# Replacements in a minibinder against a HotDog ACOT-type domain-containing protein

Target, a HotDog ACOT-type domain-containing protein: MPEQWYEPQLISTHICKTKDVGTHGNLFGGVMLAWLDEAGAALAAQVADTGRVVTRHISDISFTAPSRPGQIIKIYGKVIQIGTTSVKIAIEARRHSVYNGTQKSICQCVMTFVRIDGDGEPVPIAPHVHNKIKKEK

Starting binder and first template: SFSERFFRLALEFFDKVEKIDPSIKDLIDEFRRKMKKLRKEGKRLSDKLNLFFSTYEKIEEKLSEENRKKMAKLADEMFSKLLNQ

The two are predicted to dock like this:
């Protein structure tokens, strides 16, 4: 399991509900964003061994297919970089068929999470986290 | 920060919705109070988004079909600004 953090991992599964869609019948981008942020924060916290991370930046967001009520949405994430105070995570939402296992990408982005102290100031990610990542690579 | 841009845009959004239907002012004032608290406490972006959508759902239940469409269009515009910069 030496590449666990650098391969996509399933973080969460959602069902698109009627309350999650707009007048066009498609999932709101903001609802998707909330799911992506929770998933990304959870992975970043796990990787950095800290519950105190915040979203600093979101880039490269792309909505590539719609989602409708009843569809199963799976959120995958992988670490793409660990910096001095930050974890950069590639996040992808996929629509999943429970009947044949096929998946279609519906949203992708890159999120940067920063470790912070009680005052909201960035703090270095602990050295043991960097050693953990080296061993798995 | 991204979260601060969302905070500002979300407040602007609900200011516009209040003009469309002033009768839901109490729900919007509750959002303003709760969102400012979440911001002060440094809560996650997802917590703020979840509050936004829980408020959105309550308002949607009270709006006419015509005004629901106007609100949905405003929401699409806000998230386009937020996500595309």
């Amino acid at each position: 399991m030496p590449e666990q953090w650098y391969e996509p991992q399933l973080i969460s599964t959602h069902i698109c509900k009627t309350k999650d869609v707009g007048t066009h019948g498609n999932l709101f981008g903001g609802v998707m964003l909330a799911w992506l942020d929770e998933a990304g924060a959870a992975l970043a916290a796990q990787v950095a061994d800290t519950g105190r991370v915040v979203t600093r930046h979101i880039s490269d967001i792309s909505f590539t297919a719609p989602s409708r009520p009843g569809q199963i949405i799976k959120i995958y994430g992988k670490v793409i970089q660990i910096g001095t105070t930050s974890v950069k995570i590639a996040i992808e939402a996929r629509r999943h068929s429970v009947y044949n296992g096929t998946q279609k990408s519906i949203c992708q982005c890159v999120m940067t999470f920063v470790r912070i102290d009680g005052d909201g100031e960035p703090v270095p990610i602990a050295p043991h986290v960097h050693n953990k990542i080296k061993k798995e690579k | 920060s991204f979260s601060e841009r969302f905070f500002r845009l979300a407040l602007e959004f609900f200011d516009k919705v209040e003009k469309i239907d002033p009768s839901i002012k109490d729900l919007i004032d509750e959002f303003r109070r709760k969102m400012k608290k979440l911001r002060k406490e440094g809560k996650r972006l997802s917590d703020k988004l979840n509050l936004f959508f829980s408020t959105y759902e309550k308002i949607e239940e009270k709006l006419s079909e015509e005004n629901r469409k106007k609100m949905a269009k405003l929401a699409d515009e806000m998230f386009s600004k937020l996500l595309n910069q």

All structures and binding effects here were predicted, and none is an experimental finding.

## 1. S1→W, F53→I

Introducing S1→W and F53→I improved predicted binding. Binder W1 brushed target R56, where serine had made no steady contact. In helix 3, the smaller I53 kept target G30 and V31 but lost F28. Binder F2 gained a backbone hydrogen bond with target R56 and left L33, while binder Y56 left target F28. Neither replacement could be credited alone, and both entered the template.

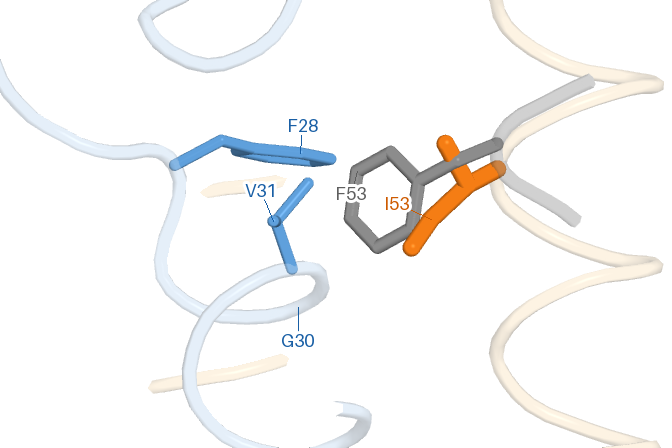
F53→I, with the old side chain gray, the new one orange, and target F28, G30 and V31 blue. In every panel, a dashed line is a polar contact in that particular model; the text counts only contacts that most of the models share.

## 2. L45→Q, E57→W, F79→V

L45→Q, E57→W and F79→V left a far weaker predicted binder that could not be placed reliably. In the template, L45 had rested on target D37 and T55, E57 had grazed target K19, and F79 had covered target F28, G30 and L33. Making one hydrophobic anchor polar while shrinking another probably cost too much packing. The template stayed.

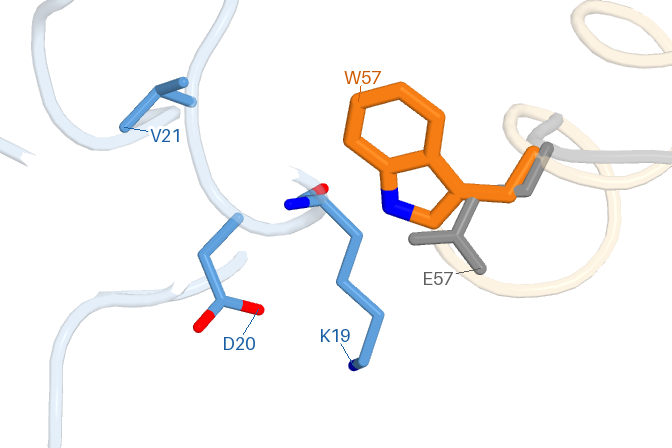
E57→W beside target K19, D20 and V21.

## 3. A72→K, L83→H

Within helix 4, A72→K and L83→H decreased predicted affinity. Binder K72 made fuller contact with target T23 than alanine had, and binder E57 settled against target K19. However, H83 only skimmed target L33, I61 and F63, the hydrophobic patch leucine had occupied. That loss apparently outweighed the gains, and neither replacement was kept.

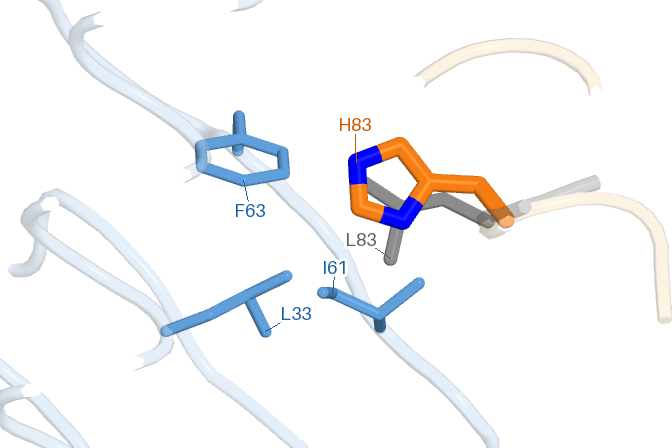
L83→H beside target L33, I61 and F63.

## 4. R44→H, L45→D

The model estimated that R44→H and L45→D greatly diminished binding, with no dependable pose. Binder R44 had only brushed target D37, A41, G51 and V53, whereas L45 had lain against target D37 and T55. Aspartate at 45 plausibly traded that packing for repulsion between two acids. The template was unchanged.

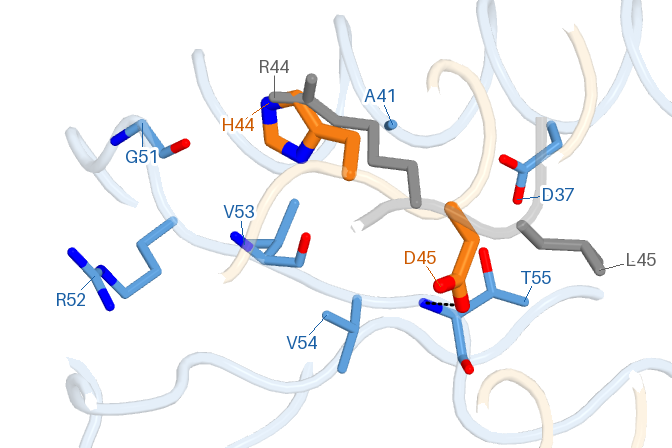
R44→H and L45→D near target D37, A41 and G51 through T55.

## 5. S46→N, F52→M

The mutant with S46→N and F52→M was a weaker predicted hit than the template and was dropped. Binder N46 still met target A34, D37 and E38 and kept the backbone hydrogen bond to D37, but serine's side-chain bond to that acid disappeared. Binder M52 lost phenylalanine's light touch on target F28. Either loss could have contributed.

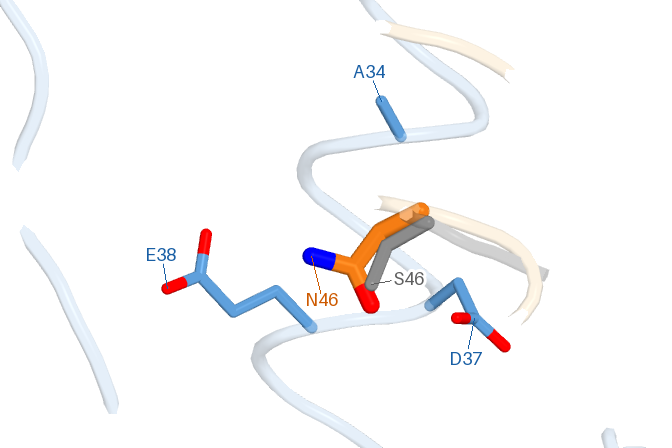
S46→N beside target A34, D37 and E38.

## 6. N50→E, F52→A

With N50→E and F52→A, computed affinity fell below that of the template, which stayed. Binder N50 had grazed target A34, whereas E50 brought a negative charge near target E38, probably causing repulsion. Binder A52 no longer reached target F28. Elsewhere, binder F79 gained target G29 and binder L83 lost target L33.

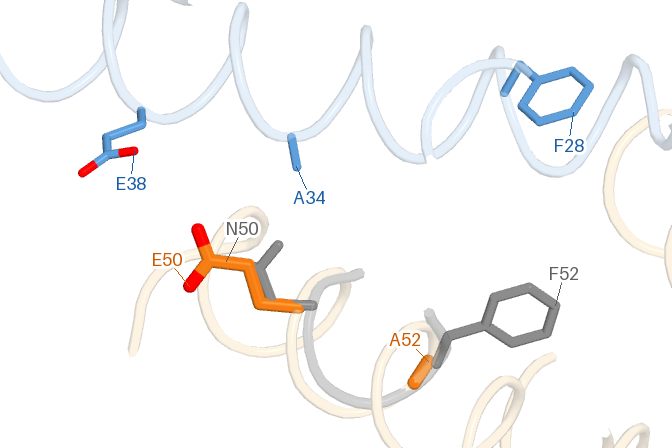
N50→E and F52→A with target F28, A34 and E38.

## 7. F79→V, L82→N

Introducing F79→V and L82→N brought a large decline in predicted binding. Valine lost the aromatic ring's hold on target F28, G30 and L33, and asparagine lost leucine's slight contact with L33. A new backbone hydrogen bond between binder F2 and target T55 apparently could not offset the reduced hydrophobic cover from helix 4. The mutant was discarded.

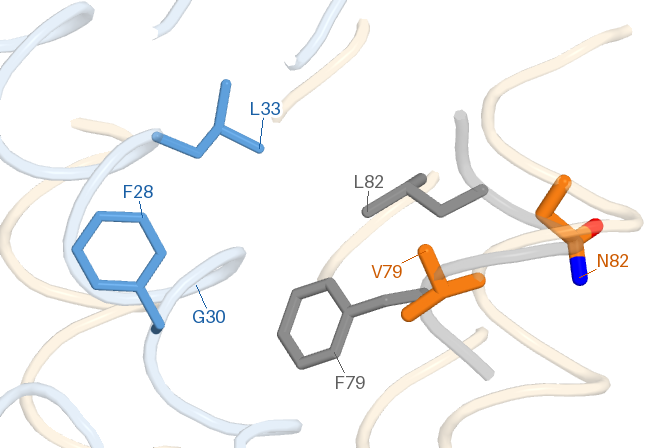
F79→V and L82→N with target F28, G30 and L33.

## 8. D76→Y, L82→K

D76→Y and L82→K left the binder far weaker in the model, and neither was kept. Binder D76 had brushed target H24 and binder L82 target L33, but their successors made no steady contact. Binder F79 also slipped off target G30. These modest changes did not fully explain so large a drop.

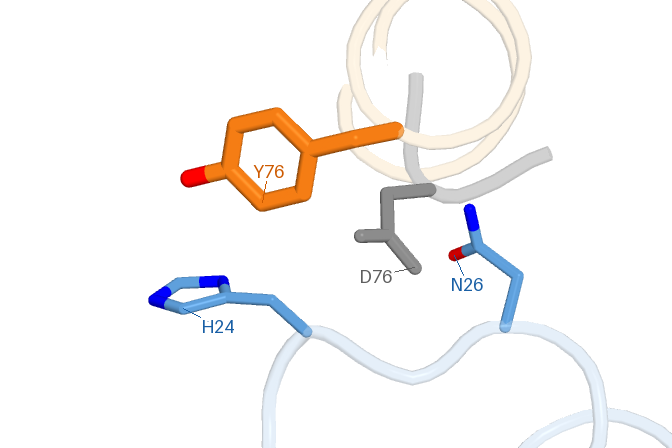
D76→Y near target H24 and N26.

## 9. L49→F, D76→T, F79→P

Together, L49→F, D76→T and F79→P sharply decreased predicted affinity and left the pose uncertain. Binder L49 had sat on target L33 and A34, F79 on target F28, G30 and L33, and D76 lightly on target H24. Proline may have distorted helix 4, and phenylalanine may have crowded the target helix. The template stood.

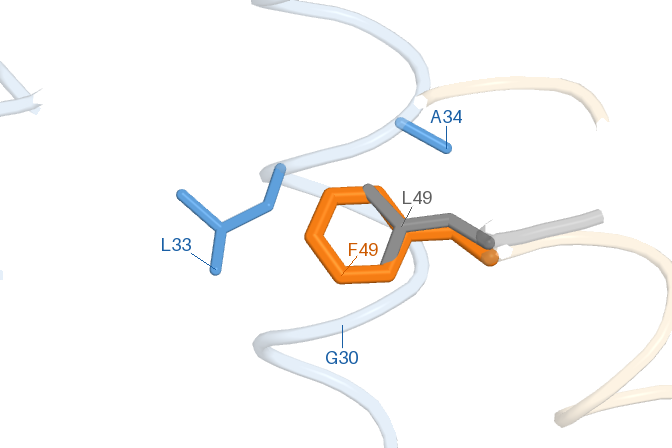
L49→F beside target G30, L33 and A34.

## 10. F2→V, E57→Q

The model estimated that F2→V and E57→Q boosted binding. Binder V2 kept target I58 and the backbone bond to R56, adding packing on T55 and R56. Where glutamate had only grazed target K19, Q57 lay against it and hydrogen-bonded to its backbone, plausibly because an amide can donate a hydrogen bond and a carboxylate cannot. Binder L83 also reached target I58. The pair entered the template.

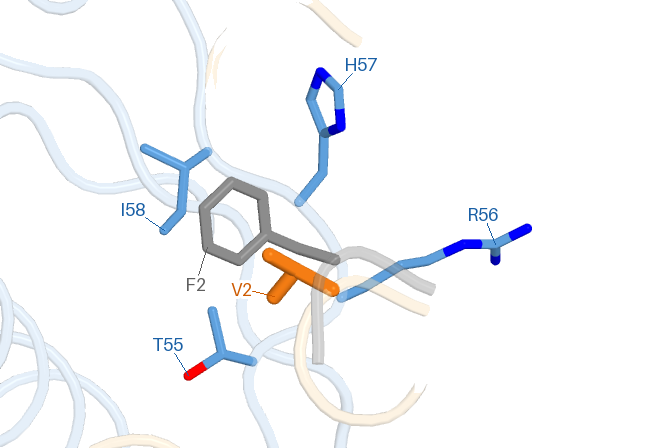
F2→V along target T55, R56, H57 and I58.

## 11. F52→Y, I53→F

The mutant with F52→Y and I53→F was a weaker computed hit, so the template stayed. Binder F53 added target F28 to isoleucine's contacts with G30 and V31, but Y52 lost the packing that F52 had made on F28 in this template. Binder L83 also left target I58. Restoring the starting ring at 53 thus merely moved the F28 contact between neighbors.

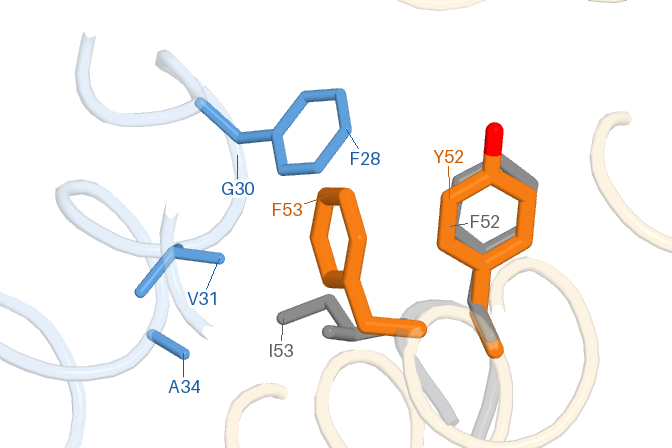
I53→F and F52→Y with target F28, G30, V31 and A34.

## 12. S46→D, Y56→F, R68→V

With S46→D, Y56→F and R68→V, predicted affinity probably diminished, and the template was retained. Binder D46 lost serine's side-chain hydrogen bond and placed a negative charge beside target D37 and E38, a likely penalty. Binder position 56 shifted from target F28 to N26 and L27, while position 68 exchanged a light touch on target T23 for packing on H24.

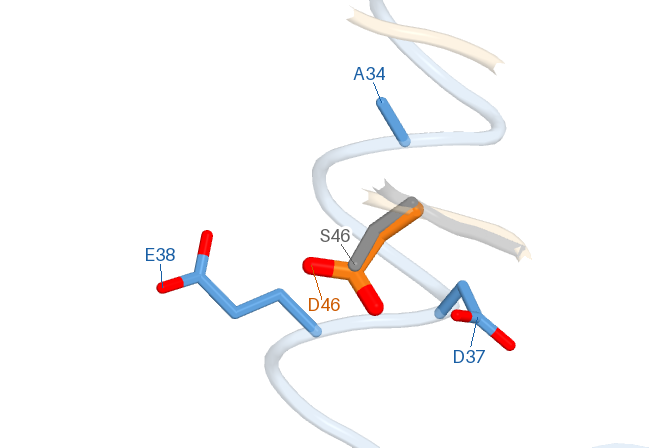
S46→D beside target A34, D37 and E38.

## 13. L45→V, R68→W

Introducing L45→V and R68→W gave a steep decline in modelled binding. Binder V45 kept target D37 but lost T55, probably for lack of reach. W68 leaned on target H24, where arginine had brushed T23. Binder V2 gained target H57 but lost its backbone bond and packing with R56, and binder L83 left target I58, suggesting a wider loosening along that strand. Neither replacement was kept.

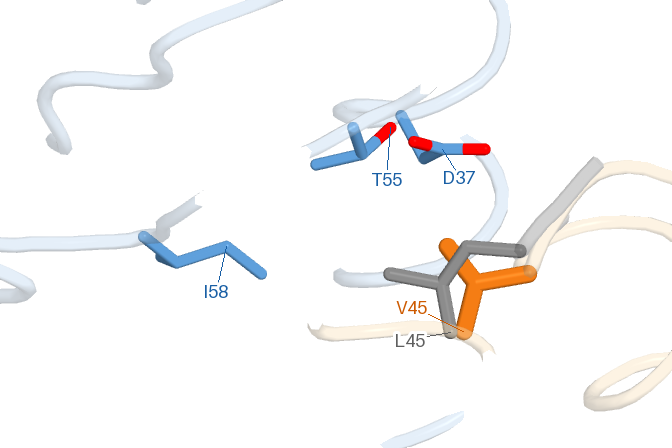
L45→V with target D37, T55 and I58.

## 14. W1→D, I24→M

W1→D and I24→M left an about equally good predicted binder, and the template stayed. Binder W1 had by now spread over target V54, R56, V114 and P122, whereas D1 only skimmed T55 and R56. Binder position 24 made no steady contact either way. The contacts did not explain why losing the tryptophan cost so little.

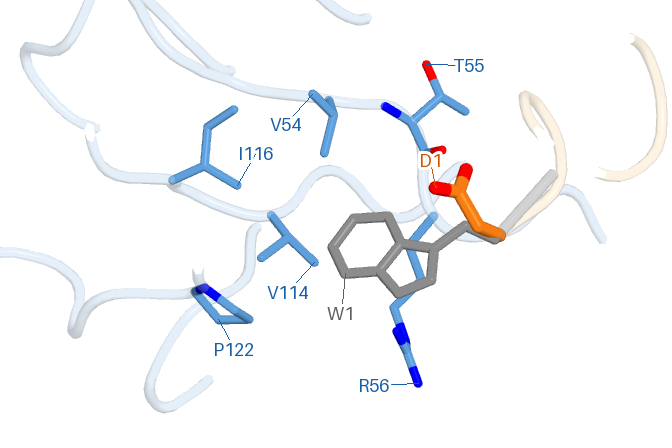
W1→D near target V54, T55, R56, V114, I116 and P122.

## 15. L45→I, L83→R

Within the binder, L45→I and L83→R greatly decreased predicted affinity. Like valine, I45 held target D37 but lost T55, suggesting that leucine's shape mattered. Charged R83 kept target I61 but lost the hydrophobic L33 and I58. Binder R44 gained a salt bridge to target D37 and a hydrogen bond to T55 without rescuing the mutant, which was dropped.

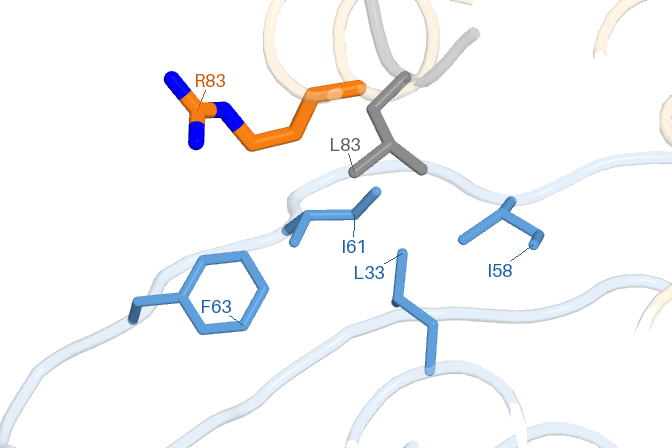
L83→R with target L33, I58, I61 and F63.

## 16. S46→H, L49→K

The model estimated that S46→H and L49→K severely diminished binding, and it found no trustworthy pose. Binder S46 had hydrogen-bonded to target D37 while tucked against A34 and E38, and L49 had covered target L33 and A34. Histidine may have been too bulky, and lysine's charge costly to bury. The template was unchanged.

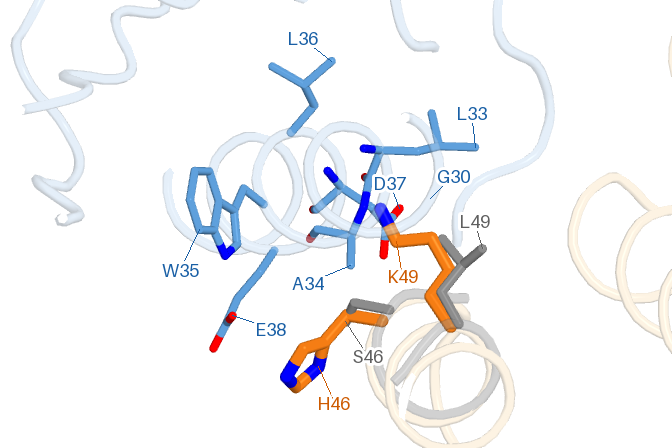
S46→H and L49→K laid onto the template's pose, with target G30, L33, A34, D37 and E38.

## 17. V2→F, G42→Q, R44→Y

The mutant with V2→F, G42→Q and R44→Y was a stronger predicted hit and became the template. Binder Q42 reached target I116, which glycine had not. Y44 turned arginine's glancing contacts into packing on target A41 and V53 and a hydrogen bond to the G51 backbone. Binder F2 kept target I58 and the R56 backbone bond but lost valine's packing on T55 and R56.

Elsewhere, binder S3 paired backbones with target T55, A72 gained target H24, and L83 lost target I58. The better-seated loop was a plausible cause, though no replacement was tested alone.

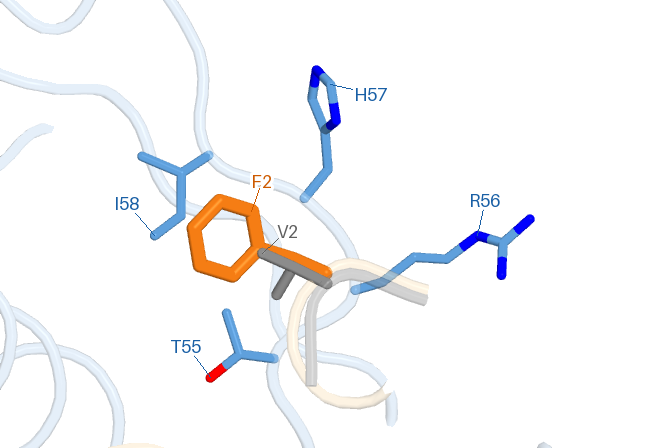
V2→F along target T55, R56, H57 and I58.

## 18. Y44→R, S46→Q, L82→K

With Y44→R, S46→Q and L82→K, predicted affinity fell far below the template's, and no reliable pose emerged. The mutant removed tyrosine from target A41, V53 and G51, lengthened the side chain facing target A34, D37 and E38, and charged a position that had brushed target L33. Lost packing and crowding were both plausible, and nothing was carried forward.

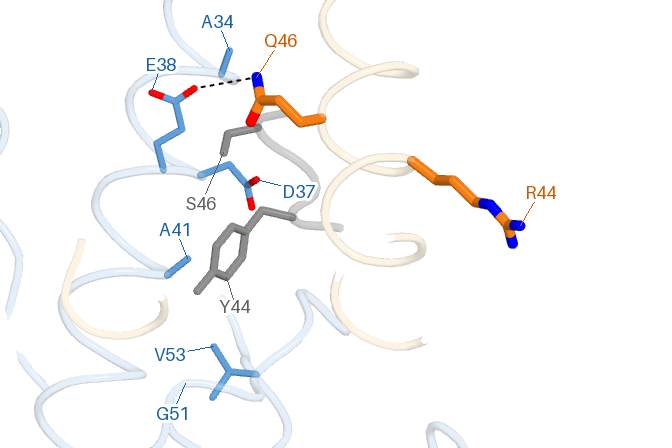
S46→Q and Y44→R with target A34, D37, E38, A41, G51 and V53.

## The final design and what the target favored

Mutant 17 was the best design overall: WFSERFFRLALEFFDKVEKIDPSIKDLIDEFRRKMKKLRKEQKYLSDKLNLFISTYQKIEEKLSEENRKKMAKLADEMFSKLLNQ

It carried S1→W, G42→Q, R44→Y, F53→I and E57→Q, with position 2 back at phenylalanine. It was predicted to bind far better than the start, through a confidently modelled interface.

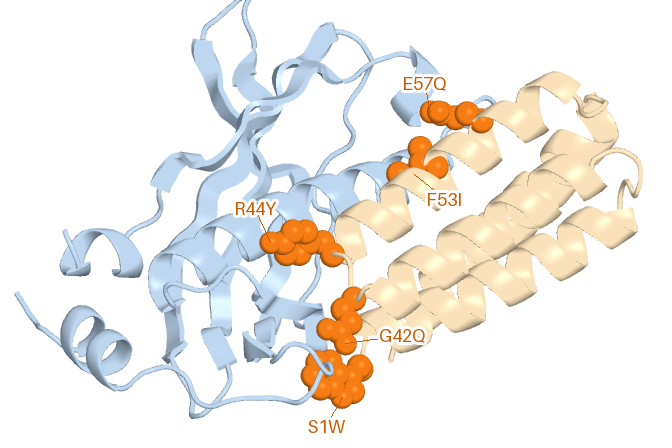
The final complex, with the target pale blue, the binder pale orange and side chains that differ from the start as orange spheres.

The predictions favored a hydrophobic center: binder L49 on target L33 and A34, I53 on target L27 and V31, F79 on target G30 and L33, and L83 on target L33, I61 and F63. Beside target D37, they favored leucine at binder position 45, which also reached target T55, and a small, neutral serine at 46.

Around that center, they favored backbone pairing of binder positions 2 and 3 with target R56 and T55, with phenylalanine or valine serving at 2. The best design also set an aromatic Y44 on target A41 and V53, Q42 on target I116, and the neutral amide Q57 at the target's K19 backbone. Binder Y56, E60 and E65 hydrogen-bonded to target N26, T23 and H24, respectively, though those bonds were never tested individually. Binder W1 appeared dispensable.

The predictions disfavored mutants with acids at binder positions 45, 46 or 50, near target D37 and E38, with larger residues at 46, or with β-branched ones at 45. They also went against polar or charged residues at 49, 82 or 83 and the loss of phenylalanine at 52 or 79. Because every mutant combined replacements, each of these preferences remained an inference.